The binder covers a patch of strands and adjoining loops on the co-chaperonin GroES. This surface mixes greasy leucine, isoleucine and valine side chains with charged lysines and glutamates.

The target sequence: MSDQATTLKIKPLGDRILVKREEEASTARGGIILPDTAKKKQDRAEVLALGTGKKDDKGQQLPFEVQVGNIVLIDKYSGQELTVEGEEYVIVQMSEVIAVLQ

The starting binder, a 125-residue nanobody: QVQLQESGGGLVQPGGSLRLSCAASGFTQSIYGMGWFRQAPGKEREFVAASRWSNGSTNYADSVKGRFTISTDNAKNTVYLQMNSLNSGDTAVYYCAAILALVIGPVTVDLVDYWGQGTQVTVSS

This is the structural model for those sequences.
């Protein structure tokens, strides 16, 4: 066993962002835990990190349309999943972000 | 060029207080976290405290919880460490640290992107 938990230092590249999906409520009324077959990936996620950015075909920097802390809507199967310390994170491209929720 | 400049170290009696400052300059990338490490003679540099810009959270080593408070002044790109109830075990060189990417998990010396020069804190009667 390692002496400390796994540590990951992450900077997404290009127009990618790192997000964390909101967790599905696992508790029914009365504290009953839902089985895994009833849990579904959420389509809402919090933006945790922005990538290095992307340039248009004229070489100009495209700004991100989201900010760290935004809640975004993404397709529930989009992106590259990453697990750290039992927590899942997702790296998605800006084109895979459907909306910013207010 | 990136620079971190510490100040506020010095000699203090047990039970006393000091406030360290670290001014950051030359950063063109977003800072994700800033904090403090310390190193006593003959020992490894150890984590003291950190503040994460993204959500304002703070984290402290167990040995300083309740005694030290980290804070920031975003307008001046400055991080502070208020050290109260100092004891001889706090004697060390204190280093400012900056991290330019998201870190998930414990912060270790290998993850720090930039270090300050260090400021000596000595607690003696």
């Amino acid at each position: 066993m390692s002496d400390q938990a796994t540590t990951l230092k992450i900077k997404p590249l290009g127009d990618r962002i790192l997000v964390k999906r909101e967790e599905e409520a696992s508790t029914a009324r009365g504290g009953i835990i839902l089985p895994d077959t009833a849990k579904k990936k959420q389509d809402r996620a919090e933006v945790l990190a922005l990538g290095t950015g992307k340039k248009d075909d004229k070489g100009q920097q495209l700004p991100f349309e989201v900010q760290v802390g935004n809640i975004v809507l993404i397709d529930k199967y989009s992106g590259q999943e990453l697990t750290v310390e039992g927590e899942e994170y997702v790296i998605v491209q800006m084109s895979e972000v459907i909306a910013v929720l207010q | 060029q990136v620079q971190l400049q510490e100040s506020g170290g010095g000699l203090v009696q047990p039970g006393g207080s000091l406030r360290l400052s670290c001014a950051a300059s030359g950063f063109t990338q977003s800072i994700y976290g800033m904090g403090w490490f310390r190193q006593a003679p003959g020992k490894e540099r150890e984590f003291v405290a950190a503040s994460r810009w993204s959500n304002g959270s703070t984290n402290y080593a167990d040995s300083v919880k309740g005694r030290f408070t980290i804070s920031t002044d975003n307008a001046k790109n400055t991080v502070y460490l208020q050290m109260n109830s100092l004891n001889s075990g706090d004697t060390a060189v204190y280093y400012c640290a900056a991290i330019l990417a998201l870190v998930i998990g414990p912060v270790t010396v290998d993850l720090v992107d930039y270090w300050g020069q260090g400021t000596q804190v000595t607690v003696s009667s």

Nanobody residues are numbered sequentially along the chain. Every structure here, and every gain, loss or tie, is a computational estimate, not a measurement. The baseline is the best design so far, initially the starting nanobody, which has no reliably modelled position on GroES.

## Trial 1: positions 32 and 113

Basically, Tyr32Arg/Asp113Tyr pushes predicted binding downward. The mutations add a positive charge to CDR1 and remove a negative one from CDR3. Neither design docks convincingly, so contacts cannot explain the drop.

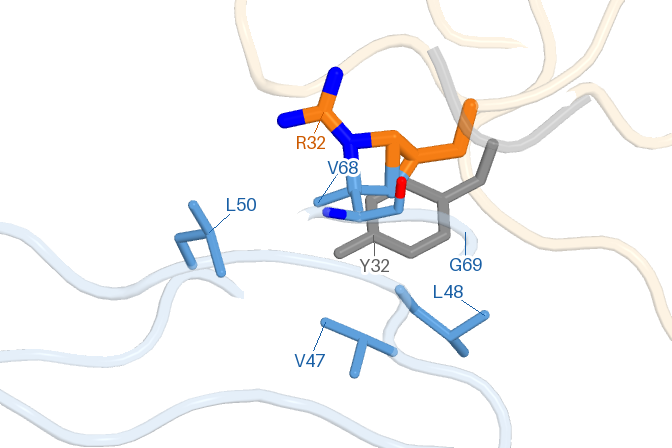
Tyr32Arg near target Leu48, Leu50 and Val68, the old binder overlaid on the new pose, with the old side chain gray, the new one orange and target residues blue. Dashes in these pictures mark polar contacts in a single prediction; the discussion ignores those that don't recur across predictions.

## Trial 2: positions 32 and 105

Tyr32Glu/Gly105Asn leaves the binder's predicted hold looser than the baseline's. CDR1 acquires a negative charge and CDR3 loses a flexible glycine. The placement remains uncertain, and neither mutation can be singled out.

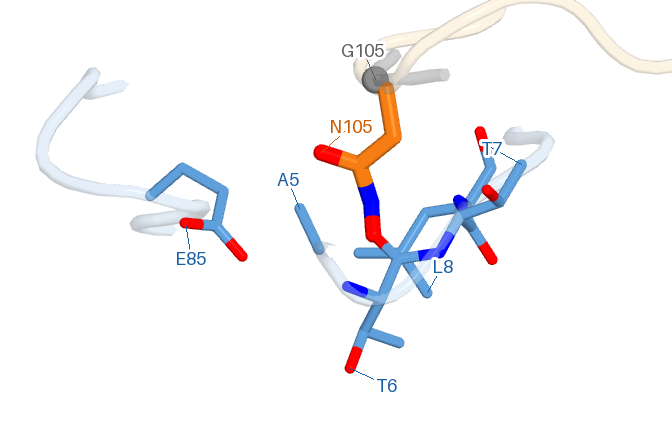
Gly105Asn near target Thr6, Thr7 and Leu8.

## Trial 3: position 32

Following Tyr32Val, the complex is predicted to be more stable. The nanobody now takes a definite position, with its Val32 against target Ala49. A compact, nonpolar side chain probably fits here more easily than tyrosine's large ring. Val32 is carried forward.

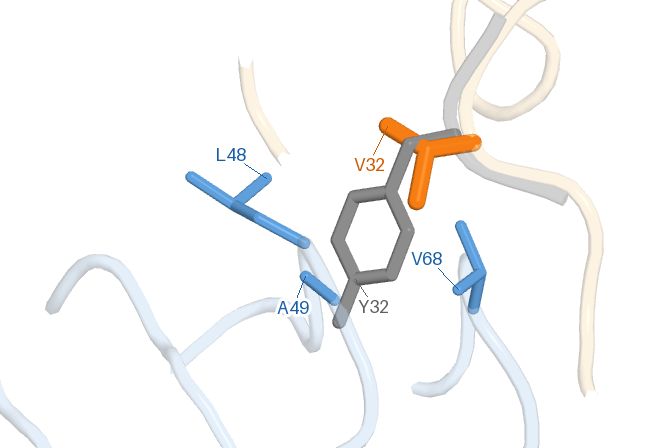
Tyr32Val beside target Leu48, Ala49 and Val68, the old binder overlaid on the new pose.

## Trial 4: position 111

The Leu111Phe change is about neutral for predicted binding. Either side chain at this CDR3 position rests on target Thr7 and Lys9, with a backbone hydrogen bond to Lys9. The ring finds no new partner, and the baseline keeps leucine.

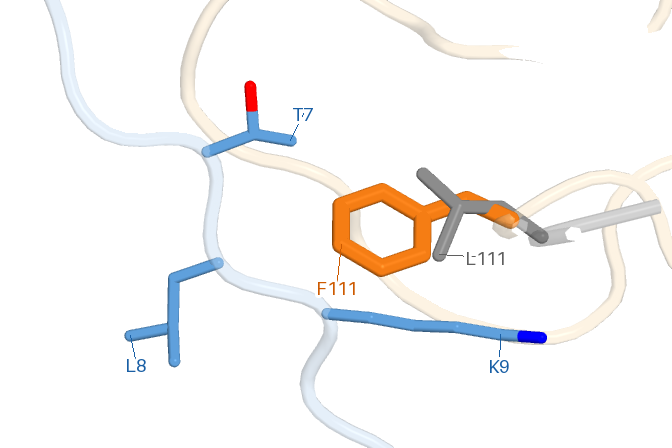
Leu111Phe beside target Thr7, Leu8 and Lys9.

## Trial 5: position 31

Ile31Phe pushes computed binding upward. Both residues only graze target Val68, so the benefit may come indirectly, through the shape of CDR1. Binder Gln29 gains a hydrogen bond to the backbone of target Gly51, while binder Ser30 shifts from target Leu50 to Gln67. Phe31 is retained.

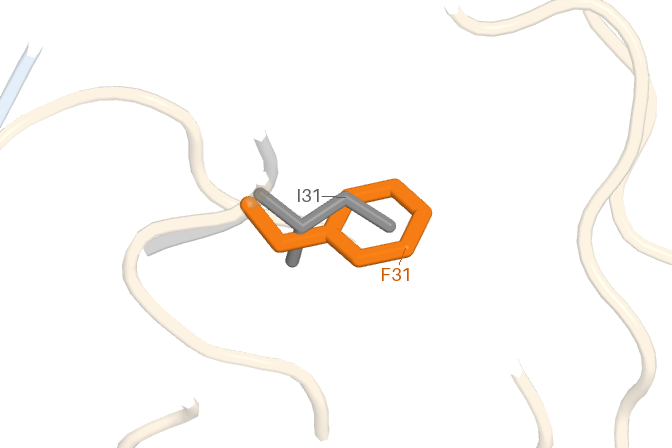
Ile31Phe, with no target residue near enough to draw.

## Trial 6: positions 106 and 111

Pro106Arg/Leu111Phe leaves the modelled hold tighter. In CDR3, Pro106 lay against target Ala5 and made a backbone hydrogen bond to Thr7, whereas arginine merely brushes Thr7. Phe111 keeps leucine's contacts and now also reaches target Leu8.

That extra nonpolar contact could help, but Leu111Phe alone was neutral on an earlier baseline, so the credit stays with the pair. Both mutations are kept.

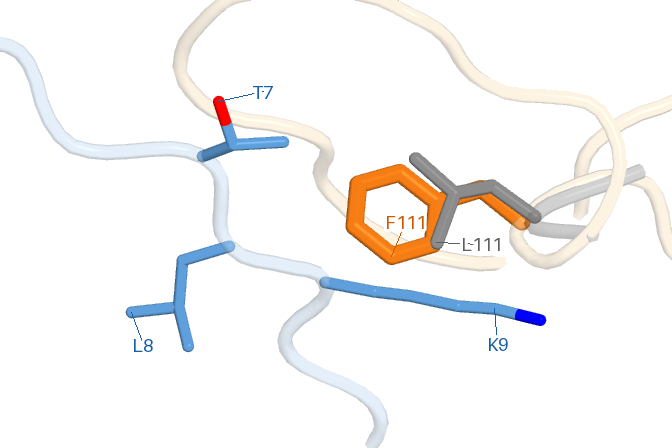
Leu111Phe beside target Thr7, Leu8 and Lys9.

## Trial 7: position 102

Following Leu102Phe, the modelled complex is less stable. Leu102, in CDR3, forms a backbone-to-backbone hydrogen bond with target Ile10 and nestles among Ile10, Leu18 and Tyr89. Phenylalanine preserves all this and adds target Leu48, while binder Ile104 meets target Leu8.

The added contacts do not explain the loss, though a rigid ring may fit this hydrophobic cluster less comfortably. Leucine stays.

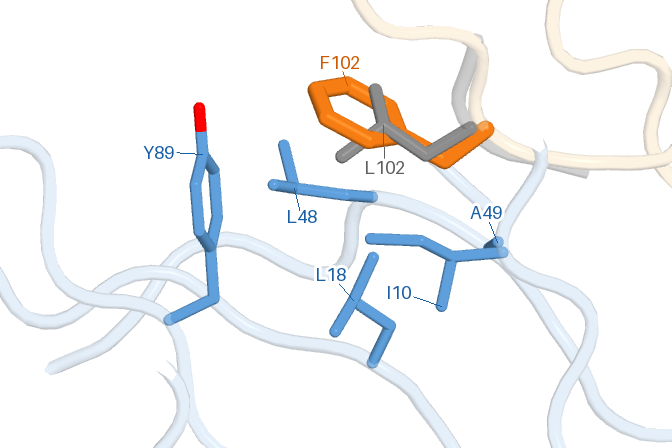
Leu102Phe among target Ile10, Leu18, Leu48 and Tyr89.

## Trial 8: positions 101 and 102

The Ala101Met/Leu102Phe change severely hurts predicted binding. Binder Ala101 sat against target Lys9 and Lys11, and the variant no longer has a dependable placement. Since Leu102Phe alone did less harm, methionine probably crowds a tight spot, at least with the ring next door.

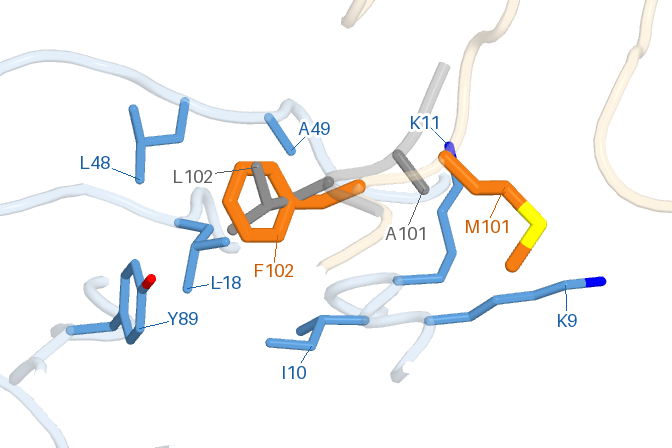
Leu102Phe and Ala101Met near target Lys9, Ile10, Lys11 and Leu18.

## Trial 9: positions 102 and 111

Leu102Tyr/Phe111Leu pushes predicted binding downward. Tyr102 keeps leucine's contacts and reaches target Leu48, but Leu111 gives up target Leu8 and the backbone bond to Lys9. Binder Ile104 gains contact with target Leu8, and binder Arg106 a backbone bond to Thr7.

In CDR1, Gln29 loses its hydrogen bonds to target Lys11 and Gly51, and Ser30 leaves target Gln67. These losses may outweigh the gains, and either mutation could be responsible.

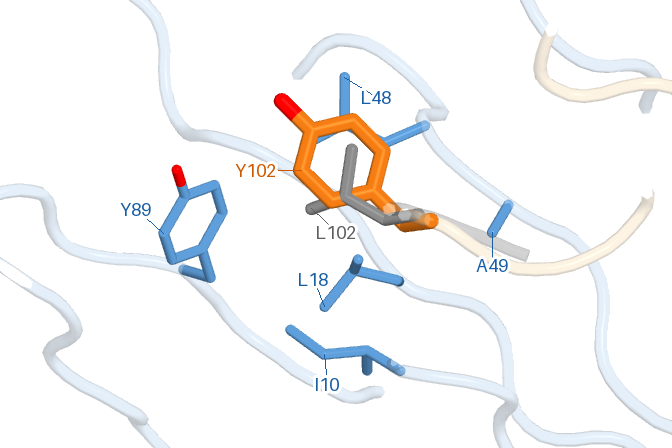
Leu102Tyr among target Ile10, Leu18, Leu48 and Tyr89.

## Trial 10: positions 30 and 33

Ser30Gly/Gly33Ile tightens the binder's predicted hold. Ser30 touched target Gln67 and Val68 and hydrogen-bonded to the Val68 backbone, while glycine only skims Leu50 and Val68. Position 33 has no lasting target contact before or after.

The surrounding CDR1 contacts rearrange. Binder Phe27 settles on target Gln61, and binder Gln29 trades its bonds to Lys11 and Gly51 for packing and a backbone hydrogen bond at target Phe64. Glycine's flexibility may permit this, although Ile33 could also reshape the loop. Both enter the baseline.

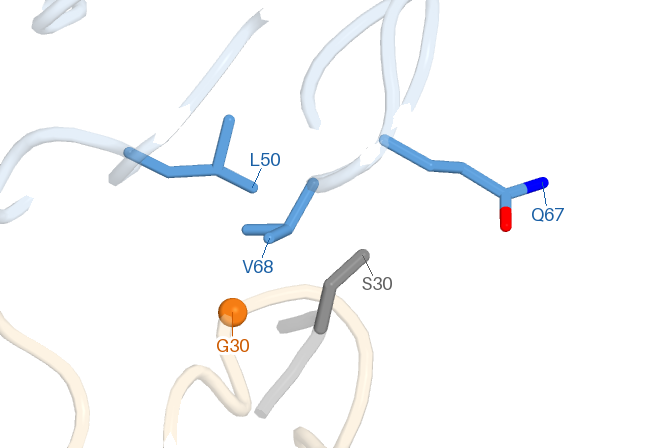
Ser30Gly near target Leu50, Gln67 and Val68.

## Trial 11: positions 28 and 102

Following Thr28Ile/Leu102Phe, the complex is predicted to be about equally stable. Position 28 in CDR1 stays clear of steady contact. Leu102 already reaches target Leu48 in this baseline, so phenylalanine adds no partner. Binder Gln29 picks up target Pro63 and binder Ile104 picks up Leu8, without evident benefit. Neither mutation is kept.

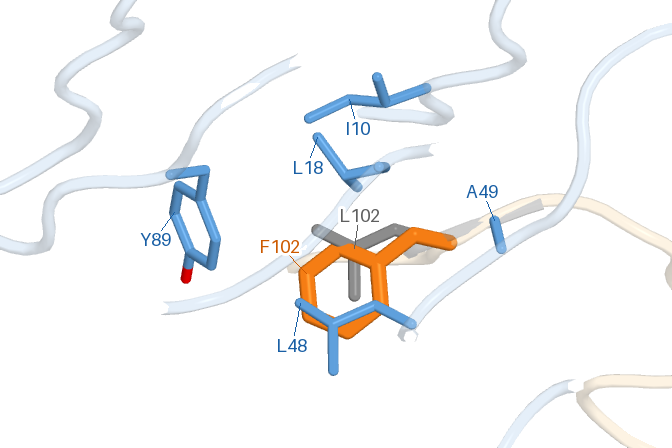
Leu102Phe among target Ile10, Leu18, Leu48 and Tyr89.

## Trial 12: positions 30 and 102

The Gly30Pro/Leu102Pro change greatly hurts computed binding, and no credible docking remains. Proline lacks a backbone NH, so at position 102 it probably disrupts the pairing with target Ile10. At position 30 it stiffens a formerly flexible point. Either effect could account for the loss.

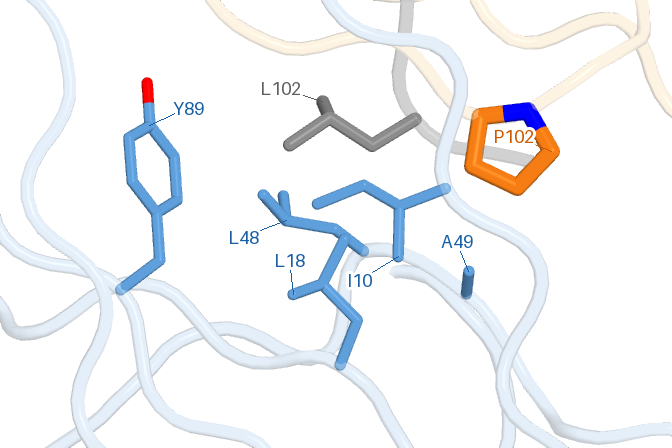
Leu102Pro near target Ile10, Leu18, Leu48 and Tyr89.

## Trial 13: position 31

Basically, Phe31Leu leaves predicted binding where it was. Leucine, like phenylalanine, makes only glancing contact with target Val68. An aromatic ring therefore seems unnecessary here in the present loop, though the baseline keeps Phe31.

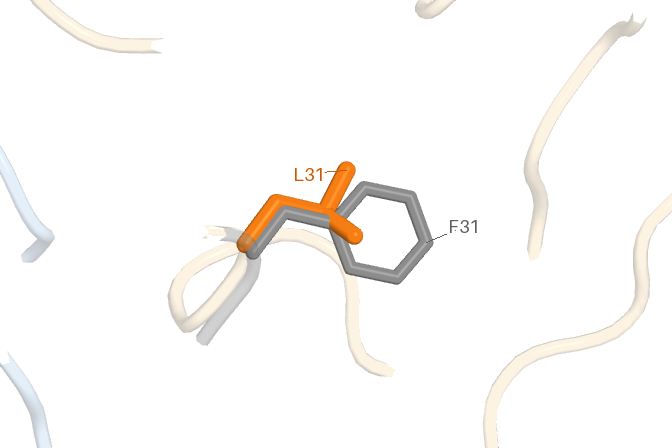
Phe31Leu, with no target residue close enough to show.

## Trial 14: positions 30 and 111

Gly30Ser/Phe111Leu leaves the computed hold looser. Ser30 recovers its packing and hydrogen bond at target Val68, and binder Gln29 returns to target Lys11. However, Gln29 releases target Phe64, binder Phe27 leaves Gln61, and Leu111 falls short of Leu8.

This partial return to the older CDR1 arrangement, with Ile33 still present, suggests that Gly30 supports the newer one. The simultaneous loss of Phe111 prevents a firm assignment.

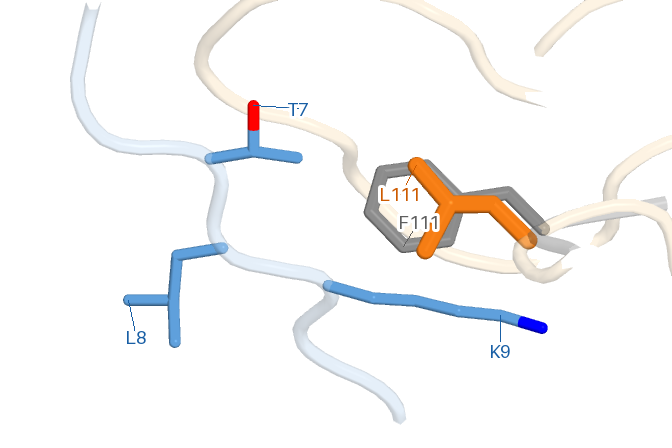
Phe111Leu beside target Thr7, Leu8 and Lys9.

## Trial 15: positions 32 and 106

Following Val32Leu/Arg106Gly, the modelled complex is far less stable. Val32 rested on target Ala49 and Arg106 was only lightly against target Thr7, but the variant has no trustworthy placement. Leucine may be too long for the space by Ala49, or glycine may slacken CDR3. The trial cannot separate these possibilities.

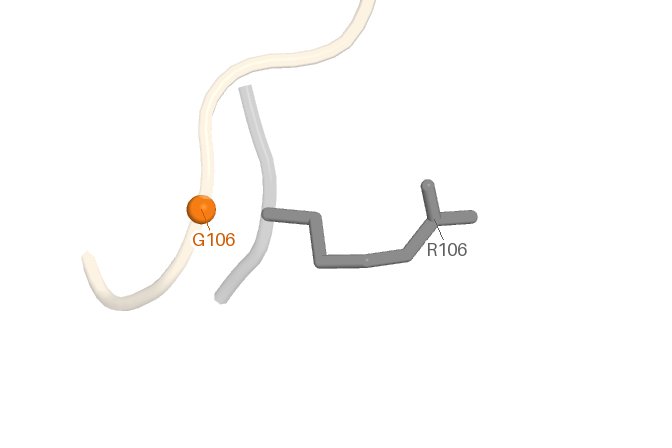
Arg106Gly, with the variant overlaid on the earlier design's pose and no target residue near enough to draw.

## Trial 16: position 104

The Ile104Pro change sharply hurts predicted binding. Ile104 pairs its backbone with that of target Leu8 and lays its side chain on Val84 and Tyr89. Proline loses the hydrogen bond and only brushes Leu8, Val84 and Glu85. The CDR1 contacts with target Gln61 and Phe64 also disappear, suggesting that this CDR3 anchor steadies the wider interface.

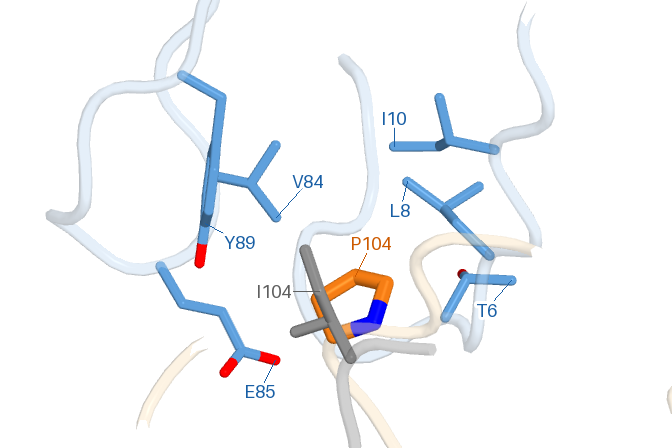
Ile104Pro near target Leu8, Val84, Glu85 and Tyr89.

## Trial 17: position 102

Leu102Met moves computed binding essentially nowhere. Methionine keeps the backbone bond to target Ile10 and the packing on Ile10, Leu18, Leu48 and Tyr89. A flexible hydrophobic chain of similar size apparently serves equally well, and leucine remains.

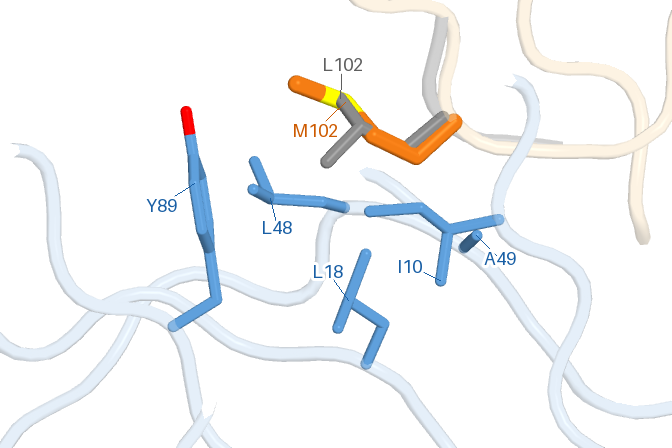
Leu102Met among target Ile10, Leu18, Leu48 and Tyr89.

## Trial 18: position 113

Asp113Tyr leaves the predicted hold much looser. Asp113, in CDR3, forms a salt bridge with target Lys9, and with uncharged tyrosine there the nanobody no longer docks reliably. The lost charge pair is the likeliest cause, although the ring's bulk may contribute.

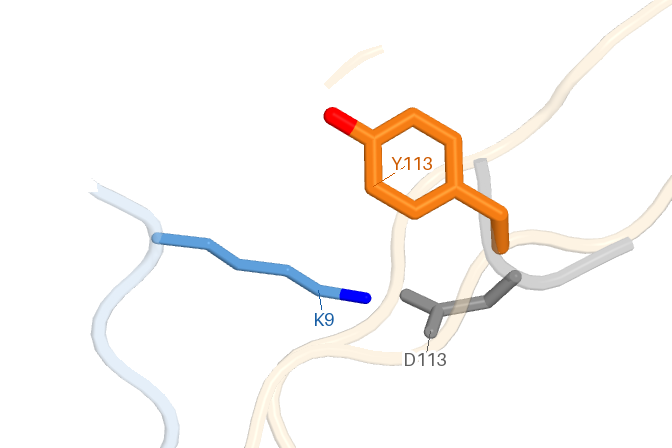
Asp113Tyr near target Lys9, with the variant overlaid on the earlier design's pose.

## What GroES asks of a binder

The best design comes from trial 10 and carries Ser30Gly/Ile31Phe/Tyr32Val/Gly33Ile/Pro106Arg/Leu111Phe. It is predicted to bind far better than the start, with a confidently modelled interface.

Its sequence: QVQLQESGGGLVQPGGSLRLSCAASGFTQGFVIMGWFRQAPGKEREFVAASRWSNGSTNYADSVKGRFTISTDNAKNTVYLQMNSLNSGDTAVYYCAAILALVIGRVTVDFVDYWGQGTQVTVSS

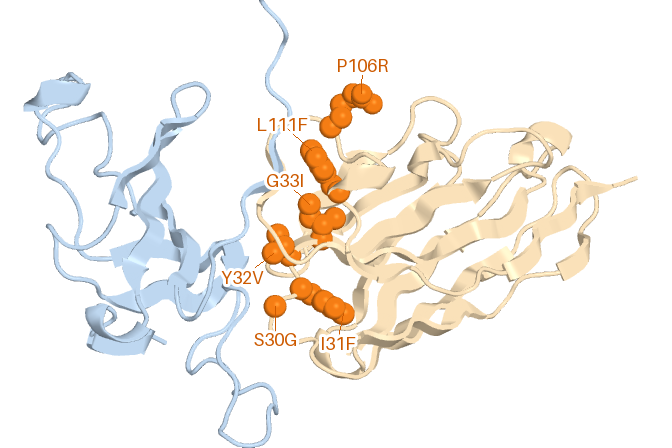
The whole final complex, with GroES pale blue, the nanobody pale orange and side chains that differ from the start as orange spheres.

The predictions favor a CDR3 that runs along target residues 8 to 11, hydrogen-bonding through the backbones of binder Leu100, Leu102, Ile104 and Phe111. Its side chains should be small at 101, leucine or methionine at 102, hydrophobic like isoleucine at 104, and acidic at 113, opposite target Lys9. Phe111 and Arg106 are favored together.

In CDR1, the models prefer compact Val32 against target Ala49, phenylalanine or leucine at 31, and Gly30 together with Ile33. In this loop Phe27 meets target Gln61, while Gln29 lies on target Leu50 and Phe64 and bonds to the backbones of Phe64 and Val66. Ser54 in CDR2 adds contact with target Val68.

The predictions argue against proline where backbones pair and against replacing the charge at 113 with a ring. More tentatively, they disfavor bulk at 101 and larger or charged residues at 32. Aromatic rings at 102 bring no predicted gain, even when they touch more of the target.